Nanobody edits against a bacterial acylphosphatase

The nanobody covers a patch of bacterial acylphosphatase where a helix lies beside a strand. The helix presents charged side chains and a tyrosine, while the strand offers backbone groups for hydrogen bonding among a mix of polar and nonpolar side chains.

Target sequence: MTIQNHRLHAFVSGKVQGVFYRASTEEQAKRIGLNGWVRNLTDGRVELVAVGDEDKLKQLLDWCYKGPENASVKDIHAVWDNTSEIYDDFKQRETC

Starting nanobody (VHH): QVQLVESGGGLVQAGGSLRLSCAASGLTISDYLLGWFRQAPGKEREFVAAIGYLGTTFYADSVKGRFTISRDNSKNTQYLQMNSLKPEDTAVYYCAALKWGSVRNPGDYEYWGQGTQVTVSS

Computed backbone of the complex, before any changes:
């Protein structure tokens, strides 16, 4: 039997690259107590996966709509599911 | 049985204000992102505003600075305060609730109200 955690998978569009969005997301996720990853996509979006408690994931998503000071978020496509994947930190990943 | 019911629409002079309410039953709004859309005759339904789980707001450019979305989870109700109304704001206004997808995409919203008419006269 596998223990399931709640997962947020989100794609962020707008002026979100080159504005410290990934680093700020990493900082926020760690402060909230969530594990996962964030990366830039070659199409200009930011992609993230966060795993943890549902209330903490809601907090992260609300922050993502605002982003860091110089970001301008146009939209977020968010999907919620459950996962048995285990992350023990929150890290930036390479651009894909 | 999920139901979203808008109220507060009506006729108002240009420059006036209205406050729309959207009361939910059969769902707990704290579990949803919430939005408002509008549809004028002969036009497609367009995004107006959305509000996140913790109150972060997101607006269409055409209403920024004039409209304010809010939520009151204890009353299971969301609101749209509309100030400085213009004739081009005339439309049927719909509230909606989103679990998955994009707040700007009406096709992603799971639940919708029946709509309330807002008419702004010059």
């Amino acid at each position: 039997m596998t223990i399931q955690n709640h997962r947020l998978h989100a794609f962020v569009s707008g002026k979100v690259q080159g504005v410290f969005y990934r680093a700020s997301t990493e900082e926020q996720a760690k402060r909230i107590g969530l594990n996962g990853w964030v990366r830039n996509l070659t199409d200009g979006r930011v992609e993230l996966v966060a795993v943890g408690d549902e209330d903490k994931l809601k907090q992260l998503l609300d922050w993502c709509y605002k982003g860091p000071e110089n970001a301008s978020v146009k939209d977020i496509h968010a999907v919620w599911d459950n996962t048995s994947e285990i992350y023990d930190d929150f890290k930036q990943r390479e651009t894909c | 049985q999920v139901q979203l019911v808008e109220s507060g629409g009506g006729l108002v002079q240009a420059g006036g204000s209205l406050r729309l309410s959207c009361a939910a039953s059969g769902l707990t709004i704290s579990d949803y992102l919430l939005g408002w859309f509008r549809q004028a005759p002969g036009k497609e339904r367009e995004f107006v505003a959305a509000i996140g789980y913790l109150g972060t707001t997101f607006y269409a450019d055409s209403v920024k600075g004039r409209f304010t979305i809010s939520r009151d989870n204890s009353k299971n109700t969301q609101y749209l305060q509309m100030n400085s109304l213009k004739p081009e704001d005339t439309a049927v206004y719909y509230c909606a609730a989103l679990k998955w997808g994009s707040v700007r995409n009406p096709g992603d919203y799971e639940y919708w109200g029946q709509g309330t008419q807002v008419t702004v006269s010059s």

Residues are numbered sequentially along each chain, without an antibody numbering scheme. At the start, the binder's CDR2 gathers around target Asp62 on the helix, CDR1 reaches target Lys58, and CDR3 follows the target strand from Lys74 to Trp80. All structures and changes in binding described here are computed predictions, not measurements.

Round 1. Phe58Asn/Lys99Ser replaces a CDR2 ring that rests against target Val73 and Lys74, and a CDR3 lysine whose backbone hydrogen-bonds to target Trp80. The predicted effect is positive, and both edits enter the running best. Binder Asn58 now hydrogen-bonds to the backbone of target Lys74, Ser99 only grazes target Trp80, and binder Ser102 loses its bond to target Asp75. An amide may suit this exposed backbone better than a ring does, though the two edits cannot be judged separately.

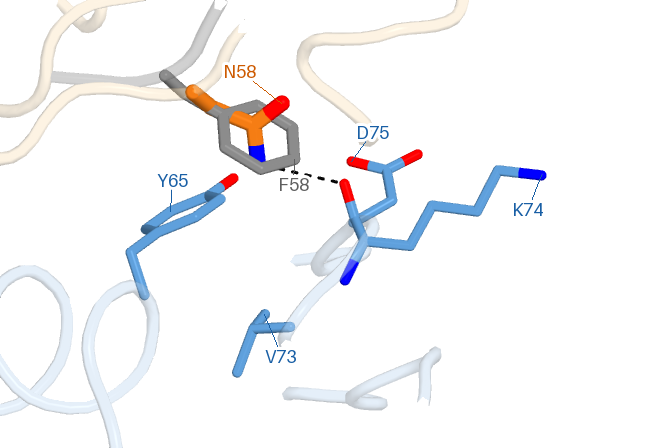
Phe58Asn beside target Tyr65, Val73, Lys74 and Asp75, with the old side chain gray, the new one orange and target residues blue. Throughout, dashed lines are the polar contacts of just the one model drawn; a bond that most other predictions lack is treated as absent in the text.

Round 2. Gly101Arg/Ser102Arg changes the middle of CDR3, where Gly101 pairs backbone to backbone with target Ala78 and Ser102 now hydrogen-bonds to target His77. The variant comes out far behind in the prediction and is dropped. It cannot be placed reliably on the target, so its contacts are unknown. Two long, charged side chains plausibly keep the loop from lying close to the strand.

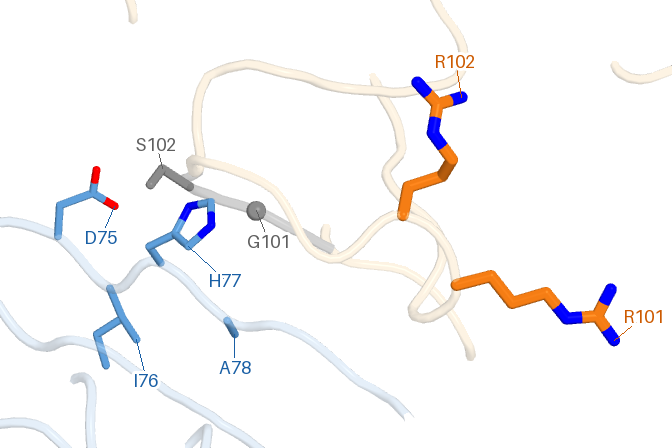
Gly101Arg/Ser102Arg laid onto the earlier design's pose, with target Asp75 through Ala78.

Round 3. Arg104Phe/Asp108Tyr puts two rings into CDR3. Arg104 lies along target Lys74 and Asp75 and hydrogen-bonds to the Lys74 backbone, while Asp108 hardly reaches target His77. The predicted effect is strongly negative, so the running best stands. Phe104 keeps the packing and Tyr108 settles against target His77, but binder positions 104 and 58 both lose their bonds to the Lys74 backbone, and binder Ser102 switches from His77 to Asp75. The added ring contact seems a poor exchange for those polar links.

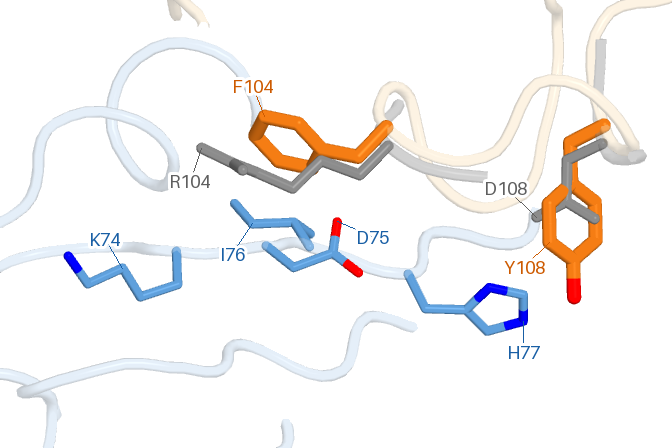
Arg104Phe/Asp108Tyr with target Lys74 through His77.

Round 4. Tyr53Val shortens a CDR2 residue that nestles against target Lys58, Leu61 and Trp80 and bonds through its backbone to target Asp62. In the prediction it comes out far behind, and tyrosine stays. No dependable bound structure emerges. Valine is probably too short to bridge helix and strand as the aromatic ring does.

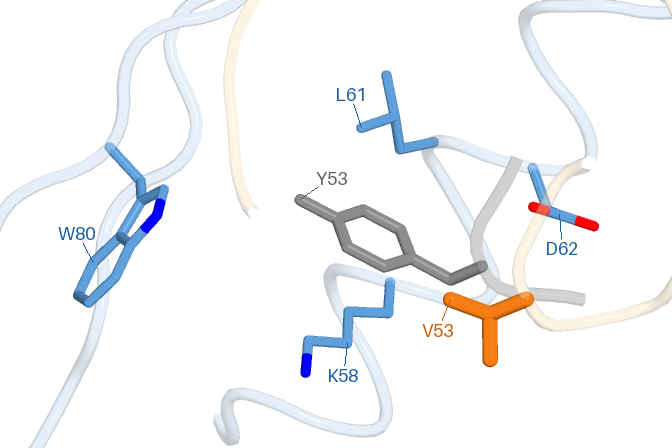
Tyr53Val with target Lys58, Leu61, Asp62 and Trp80.

Round 5. Trp100Glu puts an acid in place of a large CDR3 ring that, in the running best, leans on target Val79. This edit comes out ahead in the prediction and is carried forward. Glu100 still contacts Val79 and adds a hydrogen bond to the backbone of target Trp80. Its carbon stem likely supplies enough packing, while its carboxylate can accept a hydrogen bond that the indole could not.

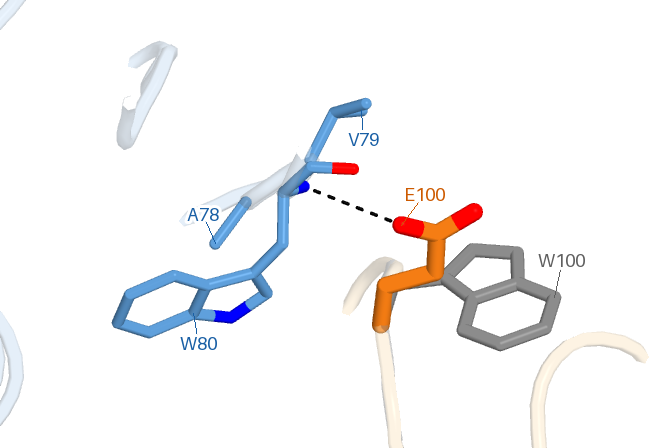
Trp100Glu next to target Ala78, Val79 and Trp80.

Round 6. Gly52Thr/Ser102Leu alters a CDR2 glycine that only brushes target Asp62 and the CDR3 serine bonded to target His77. The predicted effect is positive, making this the running best. Thr52 hydrogen-bonds to Asp62 and fits against it and target Tyr65, while binder Thr56 gives up a hydrogen bond and packing with Asp62. Leu102 spreads over target Asp75, Ile76 and His77. Both edits appear to fill spare room at the interface, and either or both could account for the gain.

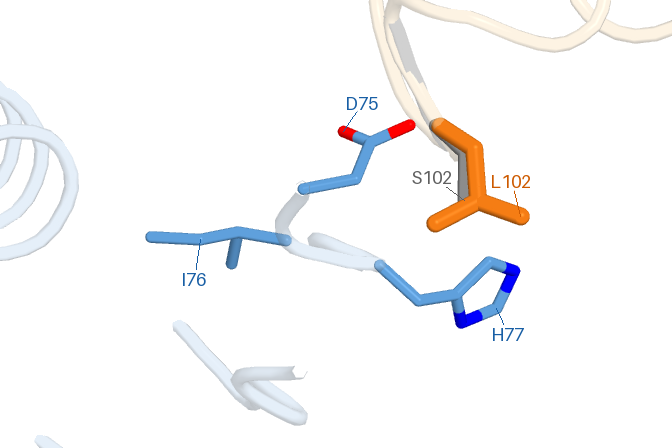
Ser102Leu with target Asp75, Ile76 and His77.

Round 7. Tyr53Thr/Leu54Pro replaces the CDR2 ring that meets target Lys58, Leu61 and Trp80, along with the leucine lying on target Gln59 and Asp62. Both old residues bond to Asp62 through their backbones. The pair comes out far behind in the prediction and is discarded. Its position on the target is uncertain. Loss of the ring may be enough, as in round 4, and proline also removes a backbone NH and restricts the loop's shape.

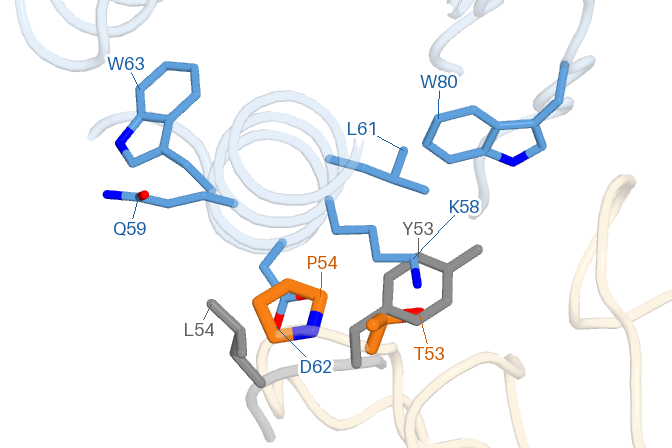
Tyr53Thr/Leu54Pro overlaid on the earlier design's pose, near target Lys58, Gln59, Leu61, Asp62 and Trp80.

Round 8. In Asn58Lys/Val103Ile, the outgoing CDR2 asparagine bonds to the backbone of target Lys74, and the CDR3 valine touches target Tyr65 while its backbone bonds to target Asp75. The predicted effect is about neutral, and neither edit is kept. The binder's new lysine rests on Tyr65 and bonds to the backbones of target Tyr65 and Val73, and Ile103 preserves the valine's contacts. Nearby contacts are both gained and lost, so the changes may simply cancel.

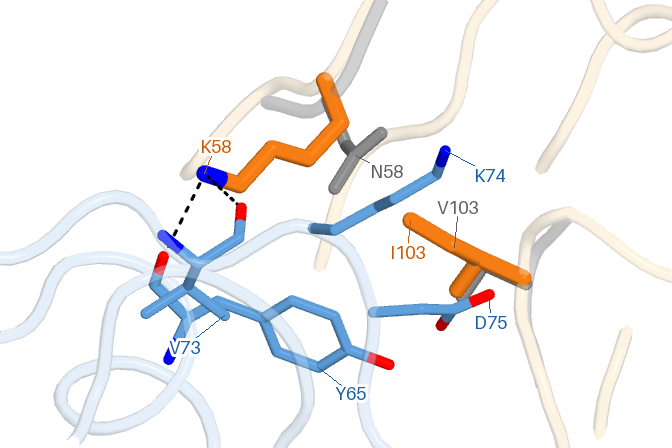
Asn58Lys/Val103Ile with target Tyr65, Val73, Lys74 and Asp75.

Round 9. Gly101Val adds a small branched side chain where the CDR3 backbone pairs with that of target Ala78. The predicted effect is negative by a wide margin, and glycine remains. The variant has no trustworthy placement. Since this edit stands alone, it suggests that the close approach to the strand depends on glycine's small size or its unusual backbone freedom.

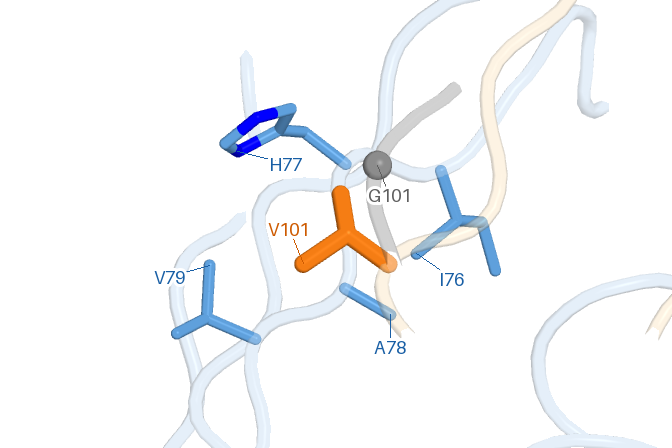
Gly101Val laid onto the earlier design's pose, with target Ile76 through Val79.

Round 10. Gly101Phe puts a flat aromatic ring at the same position opposite target Ala78. It comes out far behind the running best in the prediction and is set aside. Again the bound arrangement is unresolved. With a ring and a branched chain faring alike, the likely problem is having a bulky side chain here at all.

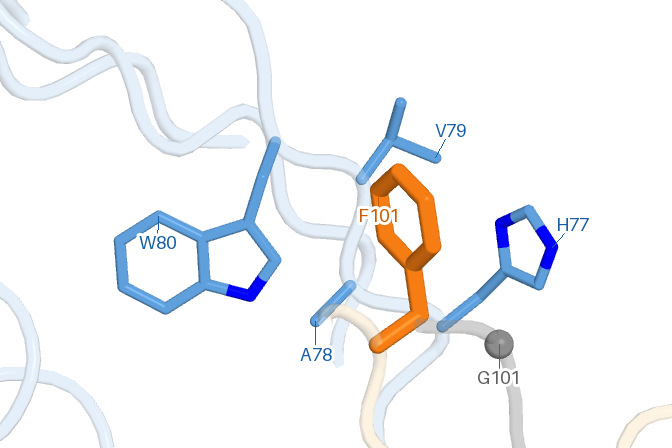
Gly101Phe overlaid on the earlier design's pose, with target His77 through Trp80.

Round 11. Val103Asn/Arg104Glu changes the CDR3 valine on target Tyr65 and the arginine that covers target Lys74 and Asp75 and bonds to the Lys74 backbone. A large negative effect is predicted, and the running best is unchanged. Asn103 hydrogen-bonds to Tyr65 and Glu104 forms a salt bridge with Lys74, but the bonds from binder positions 104 and 58 to the Lys74 backbone disappear, as in round 3. Glu104 also sits near target Asp75, and binder Asp31 near target Glu54. The lost bonds and like-charge repulsion probably outweigh the new contacts.

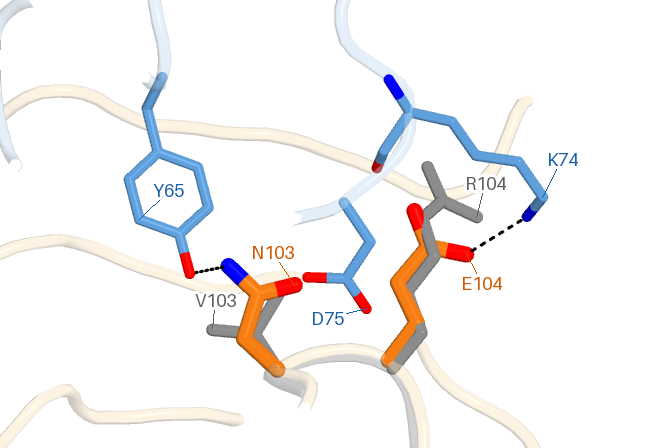
Val103Asn/Arg104Glu with target Tyr65, Lys74 and Asp75.

Round 12. Thr52Ala/Leu54Phe removes the CDR2 hydroxyl bonded to target Asp62 and enlarges the residue lying on target Gln59 and Asp62. The variant comes out about level in the prediction and is not adopted. Ala52 still touches target Asp62 and Tyr65, and Phe54 extends to target Lys58. Binder Thr56 regains its hold on Asp62 and binder Leu33 meets Tyr65, while binder Tyr53 slips off target Leu61. Thr56 may be making up for the missing hydroxyl.

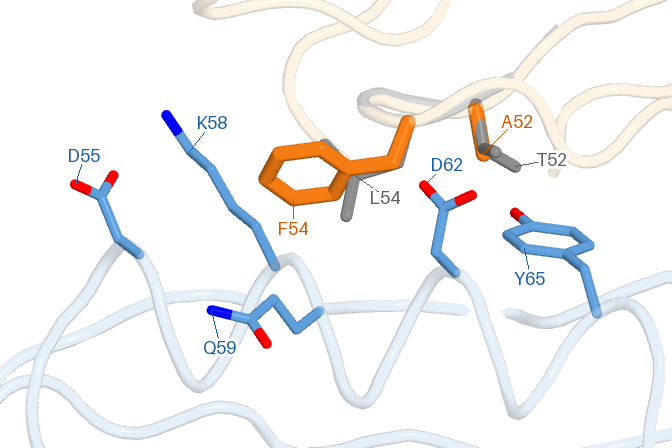
Thr52Ala/Leu54Phe with target Lys58, Gln59, Asp62 and Tyr65.

Round 13. Thr52Ser/Leu54Phe trims the threonine that contacts target Asp62 and Tyr65, and again replaces the leucine on target Gln59 and Asp62. The predicted effect is negligible, so the running best holds. Ser52 keeps the bond to Asp62 and the contact with Tyr65, and Phe54 again reaches target Lys58. Together with round 12, this suggests that position 52 accepts several small side chains, at least alongside Phe54.

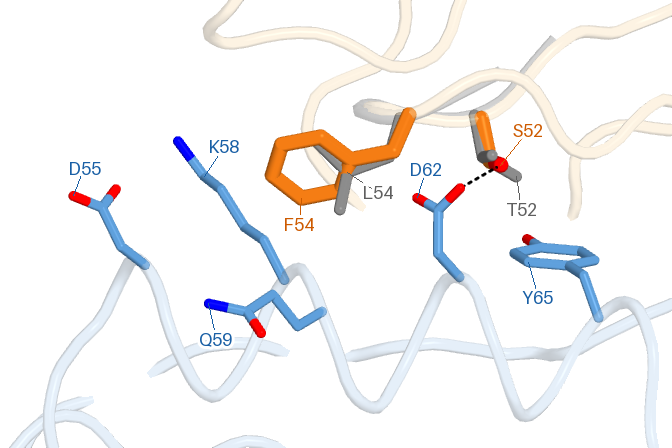
Thr52Ser/Leu54Phe with target Lys58, Gln59, Asp62 and Tyr65.

Round 14. Leu33Ala/Gly101Arg shrinks a CDR1 leucine at the fringe of target Tyr65 and replaces the glycine paired with target Ala78. The prediction puts the variant far behind, and both edits are dropped. There is no reliable complex to inspect. The other results at position 101 make the arginine the likelier cause, although the effect of Leu33Ala alone is unknown.

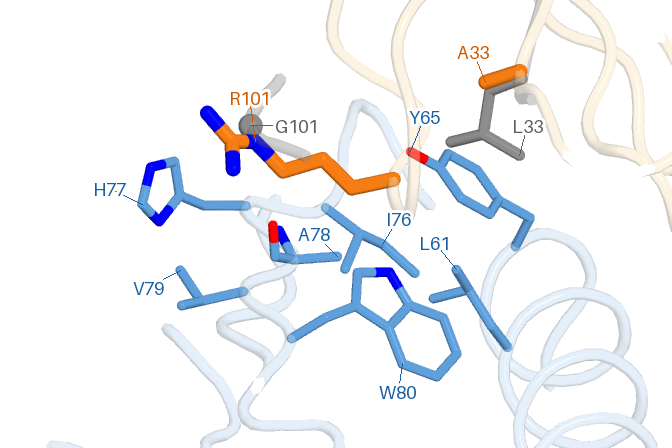
Leu33Ala/Gly101Arg laid onto the earlier design's pose, with target Leu61, Tyr65 and Ile76 through Trp80.

Round 15. Ser99Tyr/Val103Ile enlarges two CDR3 residues, a serine in marginal contact with target Trp80 and the valine on target Tyr65. The predicted effect is roughly neutral, and the edits are not retained. Tyr99 lies against Trp80 and bonds to it through its own backbone, and Ile103 adds packing against target Asp75. Among other shifts, binder Gly55 loses its bond to target Asp62 as binder Thr56 gains one. The contacts do not clearly explain why the extra packing brings no benefit.

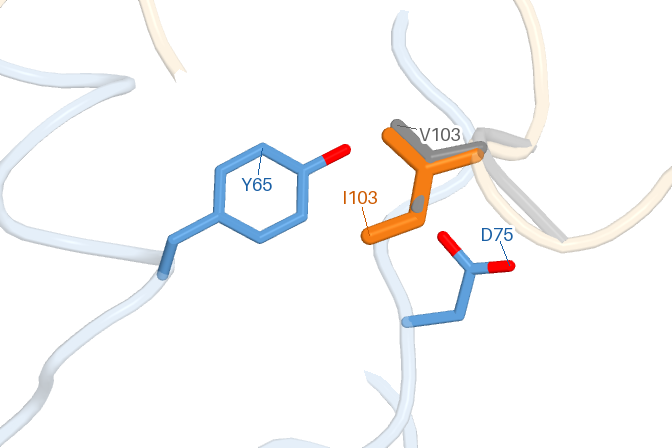
Val103Ile with target Tyr65 and Asp75.

Round 16. Ser30Lys lengthens a CDR1 residue that scarcely contacts target Lys58. It comes out about even with the running best in the prediction, and serine stays. The new lysine makes just as little contact, presumably because this position lies at the rim of the interface.

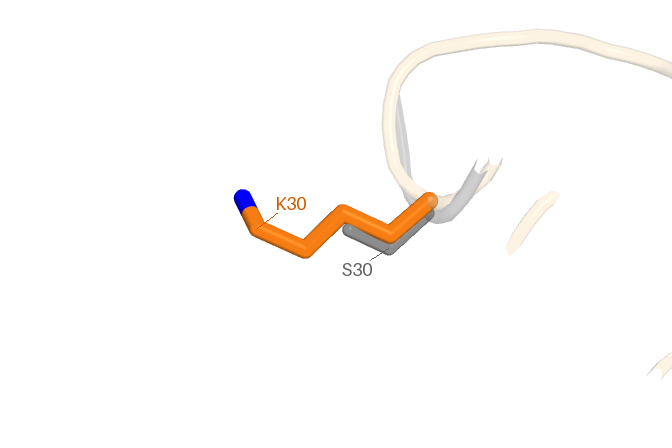
Ser30Lys, with no target residue close enough to be drawn.

Round 17. Ser99Arg/Leu102Met replaces the CDR3 serine that skims target Trp80 and the leucine spanning target Asp75, Ile76 and His77. Essentially no change is predicted, and neither edit is taken up. Arg99 remains peripheral, Met102 covers Asp75 and His77 but not Ile76, and binder Tyr53 loses touch with target Leu61. Methionine appears to be an adequate nonpolar substitute for leucine.

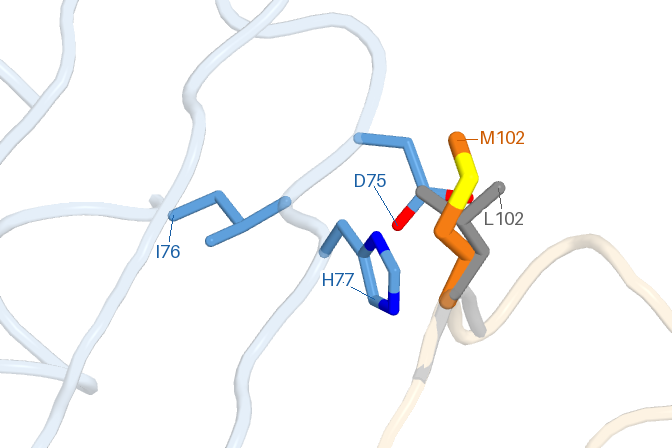
Leu102Met with target Asp75, Ile76 and His77.

The best design overall is the one from round 6, which carries Gly52Thr/Phe58Asn/Lys99Ser/Trp100Glu/Ser102Leu. It comes out far ahead of the starting nanobody in the prediction, and its interface is modelled with confidence.

Final sequence: QVQLVESGGGLVQAGGSLRLSCAASGLTISDYLLGWFRQAPGKEREFVAAITYLGTTNYADSVKGRFTISRDNSKNTQYLQMNSLKPEDTAVYYCAALSEGLVRNPGDYEYWGQGTQVTVSS

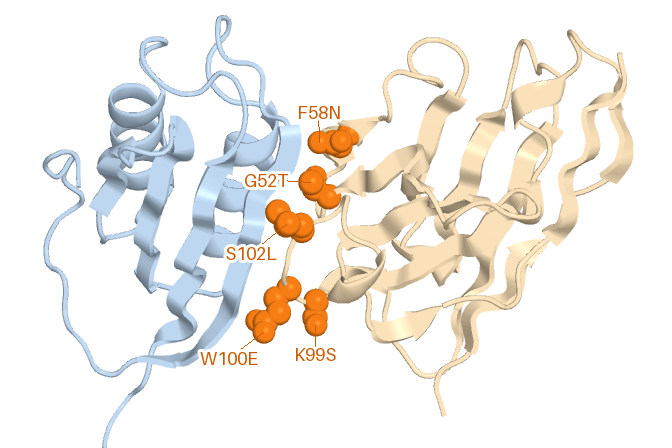
The whole final complex, with the target pale blue, the binder pale orange and the side chains that differ from the start as orange spheres.

On the helix side, the predictions favor an aromatic tyrosine at binder position 53, bridging target Lys58, Leu61 and Trp80, and a CDR2 backbone free to hydrogen-bond to target Asp62. A small residue suits binder position 52, and leucine or phenylalanine suits 54. Binder Asp31 adds a salt bridge to target Lys58, though no edit tests it.

Along the strand, they favor a binder that engages the target's backbone: Gly101 paired with target Ala78, Glu100 bonded to target Trp80, and Asn58 and Arg104 bonded to target Lys74. Medium-sized nonpolar side chains complete the fit, with leucine or methionine at binder position 102 and valine or isoleucine at 103. Binder positions 30 and 99 appear tolerant. The changes to avoid, by these predictions, are adding bulk at position 101, swapping Tyr53 for a short side chain, and probably replacing Arg104 with a ring or an acid, although that last evidence comes only from paired edits.